# Side-chain swaps in a minibinder for a Methylophaga STAS-domain protein

The starting design is a helical minibinder of 68 residues, set against a putative NTP-binding protein from Methylophaga that contains a STAS domain.

Target: MTVSLDDATQRLIVSDVLTFETVAQNLAQSEPLIAELTTINVDLENVEHSDSAGLALLIQWLRMAKQQDKAIYFSNLPTQMQAMAKASGLETLLPQESL

Starting design: SKKELKEFVERIINGEITDEEIEKLMKNYLGQAKEKMDKKWPDLSPAQKFIIYLLLFGPVVDDIAEEN

A model of the two together, with the target as the first chain:
């Protein structure tokens, strides 16, 4: 249980790790929460570790938001994830909250 | 290249490539590796699996991931 909705901020709080072993559960936990939102704010501040599966999860969330005609933003990307996004040329595809 | 990866990922995000088309591409390019991924991570979507593959075997991402 690594994805929850913070009622005060209306943000999806993602915590623990985003790896091959956790992203399917994170996606499944996020689906009913995203269904309740019109703007999806994903806060990654509490993510301790991520690999390429974590970045792929963010891309899947982007795809879901597009399919549902919802806006999505990411904040506090972990350093490893930012480095992977930059190296692969995908950085500009990730809308960030405080750009 | 990074530009080609970005453009392909944009197409996936925008719904221009269906899960069925992604499955077909994975069968063509991954072969037995696709079968191993499907058995090990059955709950990942075709798009997730394909993006993970591209990130792991893209030369630029590999260079950064193996920084020792």
């Amino acid at each position: 249980m690594t994805v929850s909705l913070d009622d005060a901020t209306q943000r999806l709080i993602v915590s623990d790790v985003l790896t091959f072993e956790t992203v399917a559960q994170n996606l499944a936990q996020s689906e009913p929460l995203i269904a309740e939102l019109t703007t999806i704010n994903v806060d990654l501040e509490n993510v301790e570790h991520s690999d390429s599966a974590g970045l792929a999860l963010l891309i899947q969330w982007l795809r879901m938001a597009k399919q549902q005609d919802k806006a999505i933003y990411f904040s506090n990307l972990p350093t490893q994830m930012q480095a992977m996004a930059k190296a692969s040329g995908l950085e500009t595809l990730l809308p960030q909250e405080s750009l | 290249s990074k530009k080609e990866l970005k453009e392909f990922v944009e197409r996936i995000i925008n719904g221009e490539i269906t899960d069925e088309e992604i499955e077909k591409l994975m069968k063509n390019y991954l072969g037995q590796a696709k079968e191993k991924m499907d058995k090990k991570w059955p709950d990942l979507s075709p798009a997730q699996k394909f993006i993970i593959y591209l990130l792991l075997f893209g030369p630029v991402v590999d260079d950064i991931a193996e920084e020792n």

The binder's first helix lies along a largely nonpolar patch formed by target I59, L62, L90 and L93. Its fourth helix crosses the target helix running from S52 to Q60. At the edges, binder W41 rests on target F20, and binder D19 forms a salt bridge with target R63. All structures and outcomes here come from computation, and none is measured.

## K40V + W41H

The first variant, K40V + W41H, ranks lower than the start, which remains the working design. Valine reaches target F20, while histidine trades tryptophan's packing on that ring for a backbone hydrogen bond and contact with target A24. Binder I12 and I17 also lose interactions with target R63, so the cost may lie away from the swaps.

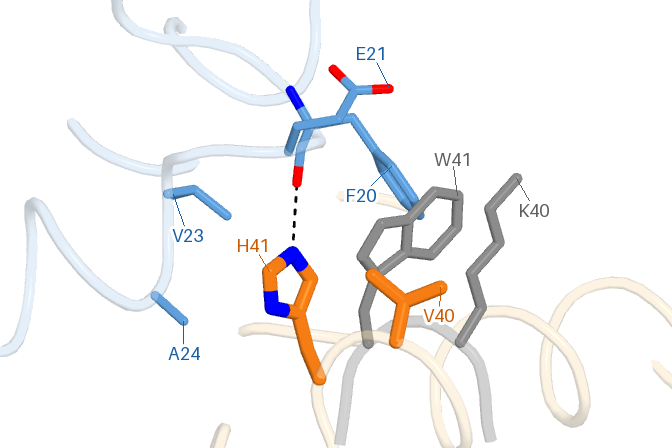
W41H and K40V near target F20 and A24, with old side chains gray, new ones orange and target residues blue. Dashes in these pictures mark polar contacts in a single prediction; the text follows the consensus of the predictions, so the two can differ.

## Q32E + Q48M + I51L

Together, Q32E + Q48M + I51L are predicted to stabilize the complex, and this becomes the working design. Glutamine 48 met only target Q60; methionine adds A56 and L57, plausibly a better match for that nonpolar surface. Leucine 51 keeps target I59 but leaves A56, and position 32 stays off the interface. Binder K40 also gains a salt bridge to target E21. No single swap can claim the improvement.

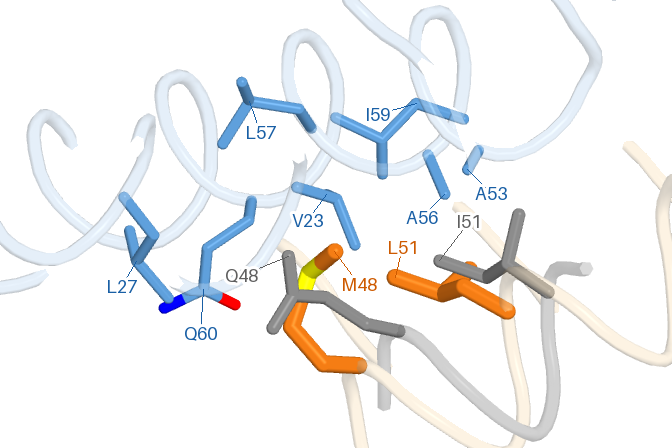
Q48M and I51L beside target A56, L57, I59 and Q60.

## M37L + W41H + L56A

M37L + W41H + L56A leaves the ranking about where it was and is not kept. Leucine 37 picks up target F20 as the shortened residue 56 gives it up, perhaps an even exchange. Histidine retains tryptophan's packing and backbone hydrogen bond at F20, though it misses target V23.

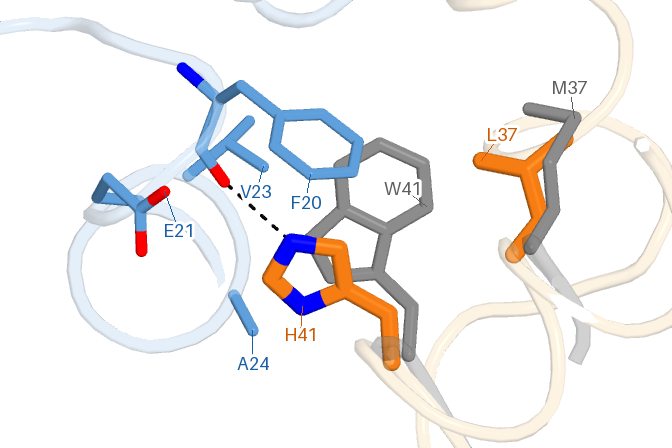
W41H and M37L around target F20 and V23.

## K2L + L56V

Little change is expected from K2L + L56V, so the working design stands. Lysine 2 lay across target A87 to G89 and hydrogen-bonded to the A87 backbone; leucine touches only S88. Valine 56 still meets target F20. The lysine's hydrogen bond appears dispensable.

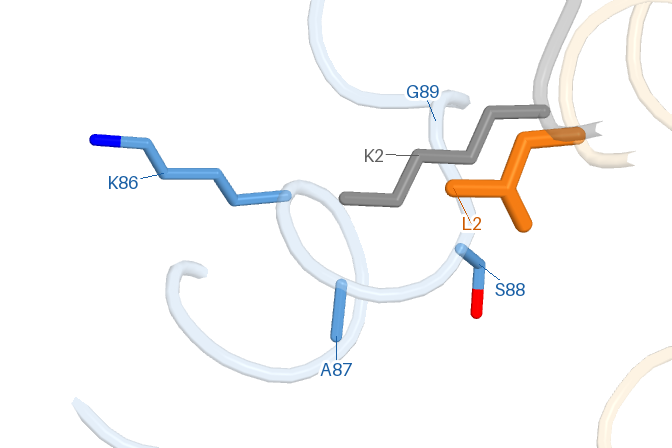
K2L next to target A87, S88 and G89.

## K2Q + I12A

K2Q + I12A ranks far lower and is dropped. Glutamine preserves the hydrogen bond to target A87, and residue 12, previously just grazing target R63, now bonds to it through the backbone. Binder K40 loses target F20 and E21. Since position 2 tolerated leucine, I suspect that removing isoleucine's bulk unsettles the binder's own packing.

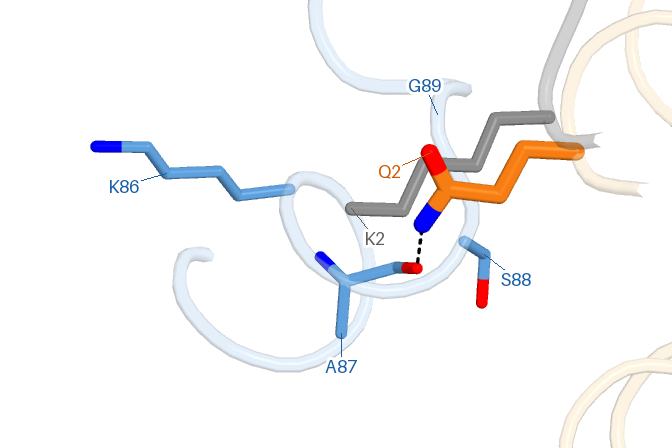
K2Q alongside target A87, S88 and G89.

## K40E + L51A + L55V

The combination K40E + L51A + L55V is expected to reduce affinity sharply and is set aside. Glutamate 40 forfeits target F20 and the salt bridge to E21, whose charge it now shares. Alanine 51 reaches target A56 instead of I59, and valine 55 shifts from target A56 to S52. Both charge reversal and thinner packing could contribute.

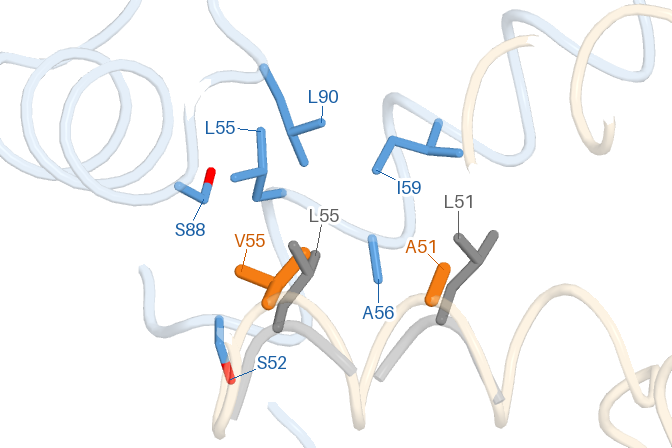
L55V and L51A facing target S52, L55, A56 and I59.

## M48L + L56A

With M48L + L56A the design ranks higher, and both swaps carry forward. Leucine 48 holds target A56 and Q60 without reaching L57, alanine 56 only brushes target F20 and S52, and binder A47 settles against target R63. Leucine may fit with less conformational cost than flexible methionine, although the pair is not separated.

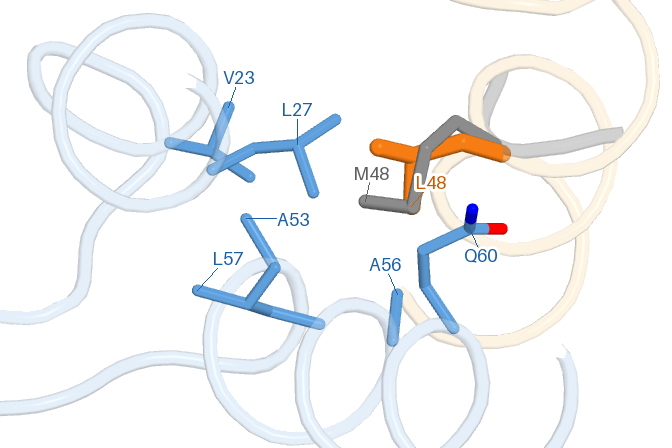
M48L near target A56, L57 and Q60.

## L44F + L51F

L44F + L51F is predicted to destabilize the complex considerably and goes no further. Phenylalanine 44 adds target V23 to A24, and phenylalanine 51 spreads from target I59 onto A56 and Q60. However, binder V9 loses I59 and W41 loses V23, suggesting that the rings displace their neighbours.

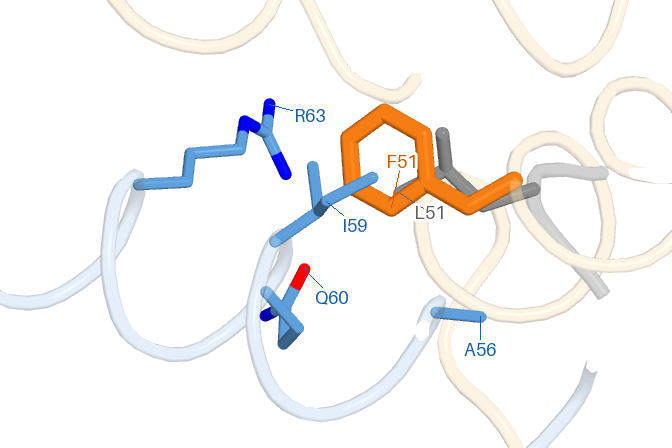
L51F against target A56, I59 and Q60.

## L55A

On its own, L55A ranks about level, and leucine stays. Alanine still touches target L55 and exchanges target A56 for S52, while binder K6 and V9 lose target L90 and I59, respectively. Although central, this position evidently does not need leucine's full bulk.

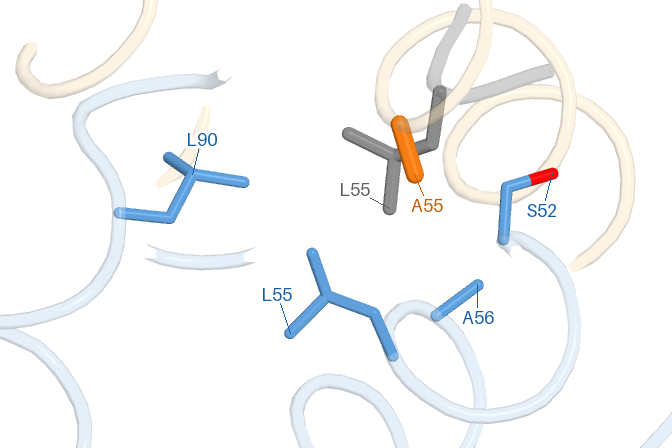
L55A opposite target S52, L55 and A56.

## E10I + L48W + D63R

E10I + L48W + D63R is expected to hurt badly and is discarded. Residue 10 still meets target L93, and binder residue 63 has no steady partner before or after. Tryptophan leaves target A56 for V23, L27 and L57, as binder W41 loses V23 and I52 loses target A53. Crowding is plausible, but the charge changes could matter too.

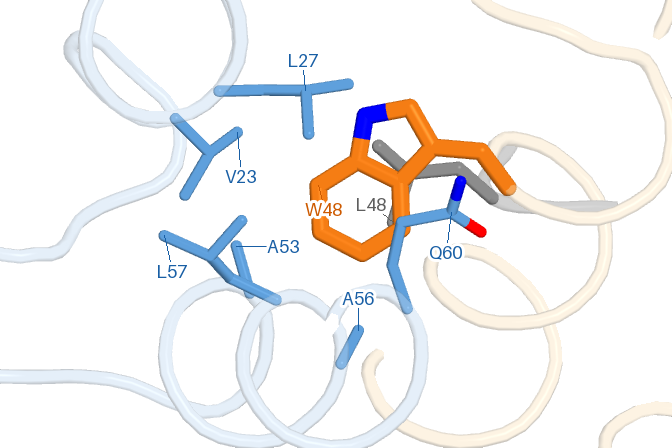
L48W among target V23, L27, L57 and Q60.

## L48M + L55K

The working design also survives L48M + L55K, which ranks far lower. Methionine moves off target A56 toward V23 and L57. Lysine abandons target L55 and A56, scarcely reaching S52. Methionine served reasonably well earlier, so a charge facing this nonpolar patch is the likelier problem.

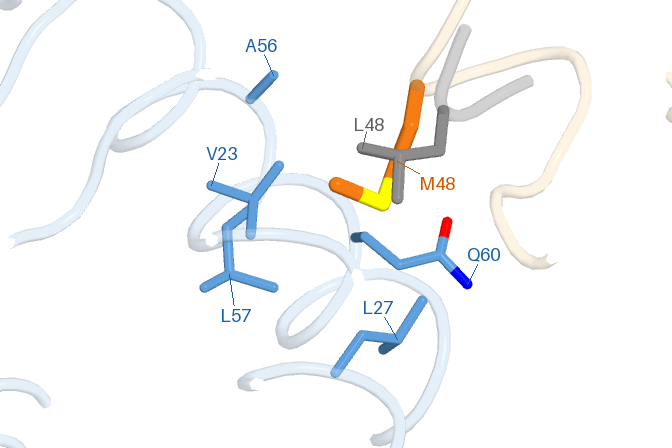
L48M beside target V23, A56, L57 and Q60.

## L55F + N68Q

No real change in affinity is predicted for L55F + N68Q, and neither is adopted. Phenylalanine keeps target L55 and A56 and extends to I59 and L90, while the terminal residue remains off the interface. There seems to be room for a ring here, but little reward.

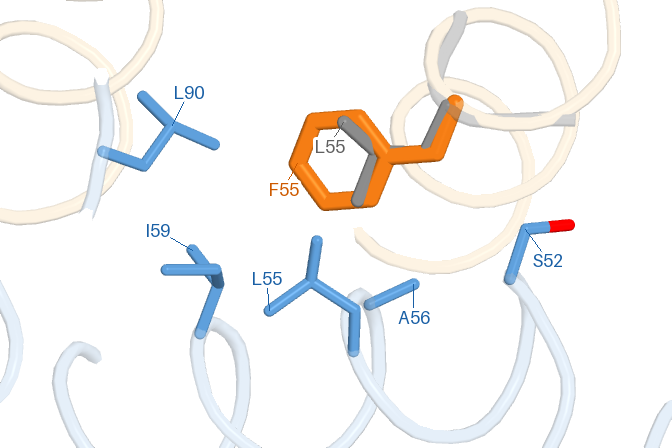
L55F with target L55, A56, I59 and L90.

## L51V + L55G + V60Q

L51V + L55G + V60Q falls far lower in the ranking and is not retained. Valine 51 keeps target I59 and adds A56, glycine loses leucine's packing altogether, and position 60 has no steady partner either way. Alanine was tolerated at 55, but glycine removes the remaining methyl and may loosen the helix.

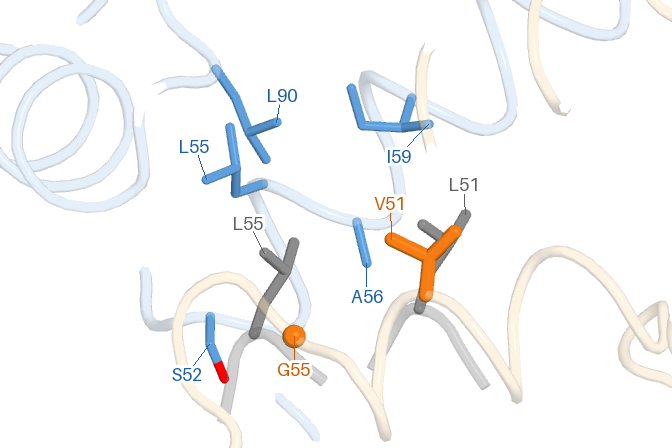
L55G and L51V across from target L55, A56 and I59.

## A47D + L55W + I64Y

A large loss of affinity is predicted for A47D + L55W + I64Y, leaving the working design unchanged. Aspartate adds a salt bridge to target R63 and a hydrogen bond to Q60. Tryptophan leaves target A56 for S52, S88 and L90, and position 64 stays unengaged. Binder W41 loses target V23. The added contacts do not explain the drop, though an oversized indole might.

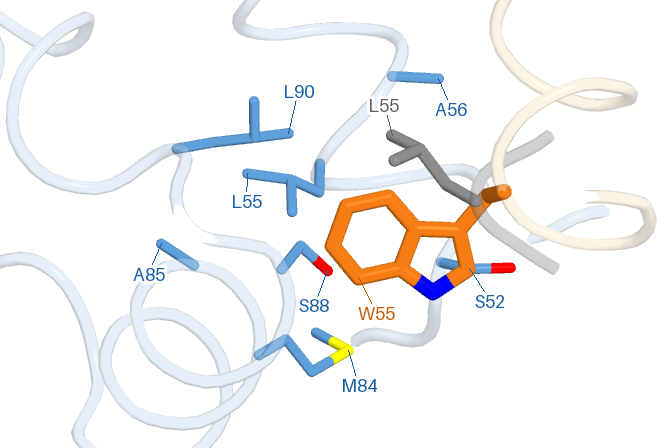
L55W near target S52, L55, S88 and L90.

## G58P

The single swap G58P is expected to help, and it joins the working design. Neither residue makes steady contact with the target, so contacts cannot account for the gain. At the start of the fifth helix, proline may usefully restrict a backbone that glycine leaves flexible.

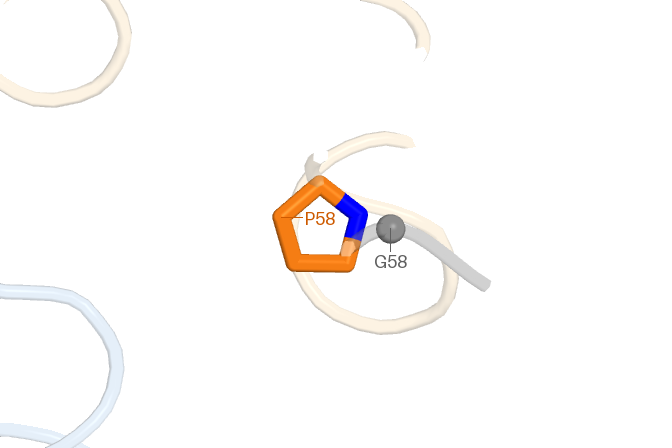
G58P, with no target residue close enough to be drawn.

## V9I + D43E + E66D

V9I + D43E + E66D makes no appreciable difference to the ranking and is passed over. Isoleucine retains target L90 but loses valine's contacts with I59 and L93. The longer glutamate 43 reaches target A24, and binder position 66 remains uninvolved. These conservative swaps may be individually mild or may offset one another.

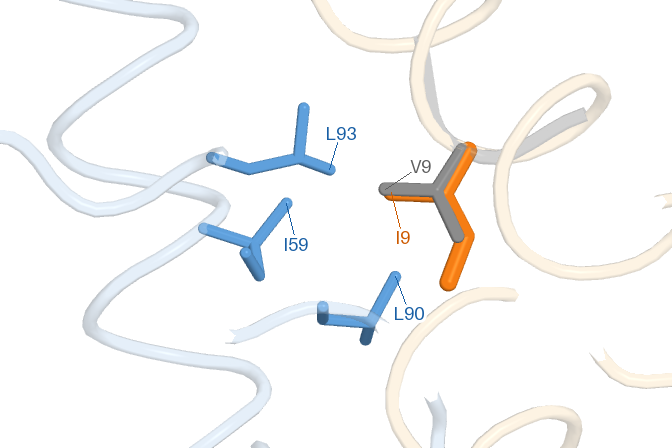
V9I by target I59, L90 and L93.

## L5S + I13N + L55Y

L5S + I13N + L55Y ranks far lower and is rejected. The prediction finds no reliable placement, so new contacts cannot be read. Previously, binder L5 covered target S88, I13 covered I59 and L62, and residue 55 covered target L55 and A56. Making all these sites more polar probably erodes the hydrophobic face.

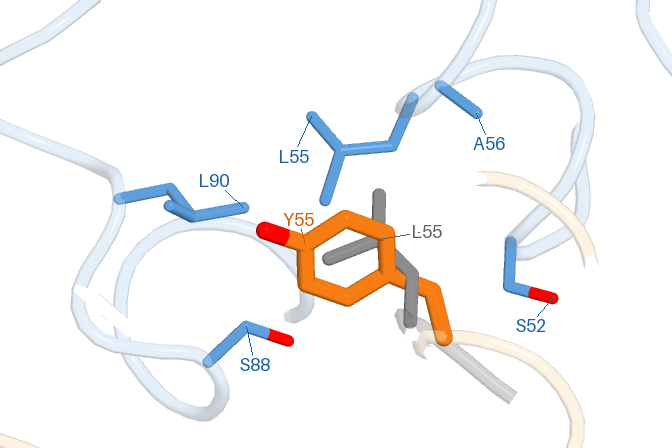
L55Y with target S52, L55, A56 and L90.

## L5N + I12Y + I52W

L5N + I12Y + I52W is predicted to destabilize the complex strongly, and the working design holds. Asparagine replaces packing on target S88 with a bond to its backbone, and tyrosine hydrogen-bonds to target Q60 and R63. Tryptophan bonds to target S52 but loses isoleucine's contacts with V23 and A56, while the salt bridge from binder K40 breaks. The new hydrogen bonds apparently cannot compensate for disturbed packing.

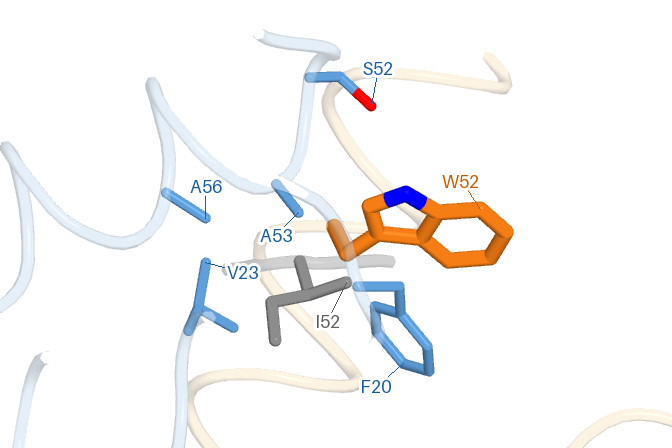
I52W amid target F20, V23, S52, A53 and A56.

## The final design and what the target wants

The best design carries Q32E + Q48L + I51L + L56A + G58P. It ranks far higher than the start, with a confidently predicted interface.

Final design: SKKELKEFVERIINGEITDEEIEKLMKNYLGEAKEKMDKKWPDLSPALKFLIYLLAFPPVVDDIAEEN

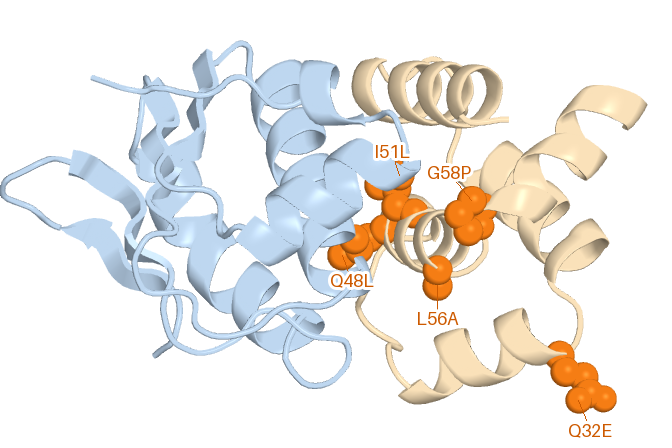
The final complex, with the target pale blue, the binder pale orange and side chains that differ from the start as orange spheres.

The predictions favor medium-sized aliphatic side chains on the fourth helix: leucine 48 over target A56 and Q60, leucine 51 on I59, and isoleucine 52 between F20, V23, A53 and A56. Binder position 55 accepts alanine, leucine or phenylalanine, and 56 can be small. On the first helix, they favor keeping L5, V9, I12 and I13 hydrophobic, with V9 and I13 covering the target's I59, L62, L90 and L93 patch.

At the rim, the favored design pairs binder K40 with target E21 and D19 with R63, and lays W41 over F20 and V23. Away from the interface, proline is preferred to glycine at 58.

The predictions disfavor variants with aromatic bulk at 48, 51 or 52, smaller residues at 51, or lysine, glycine, valine, tyrosine or tryptophan at 55. Those warnings all come from combined swaps, so individual blame is uncertain. Across the run, extra contacts and hydrogen bonds are a poor guide to predicted improvement when the surrounding packing is disturbed.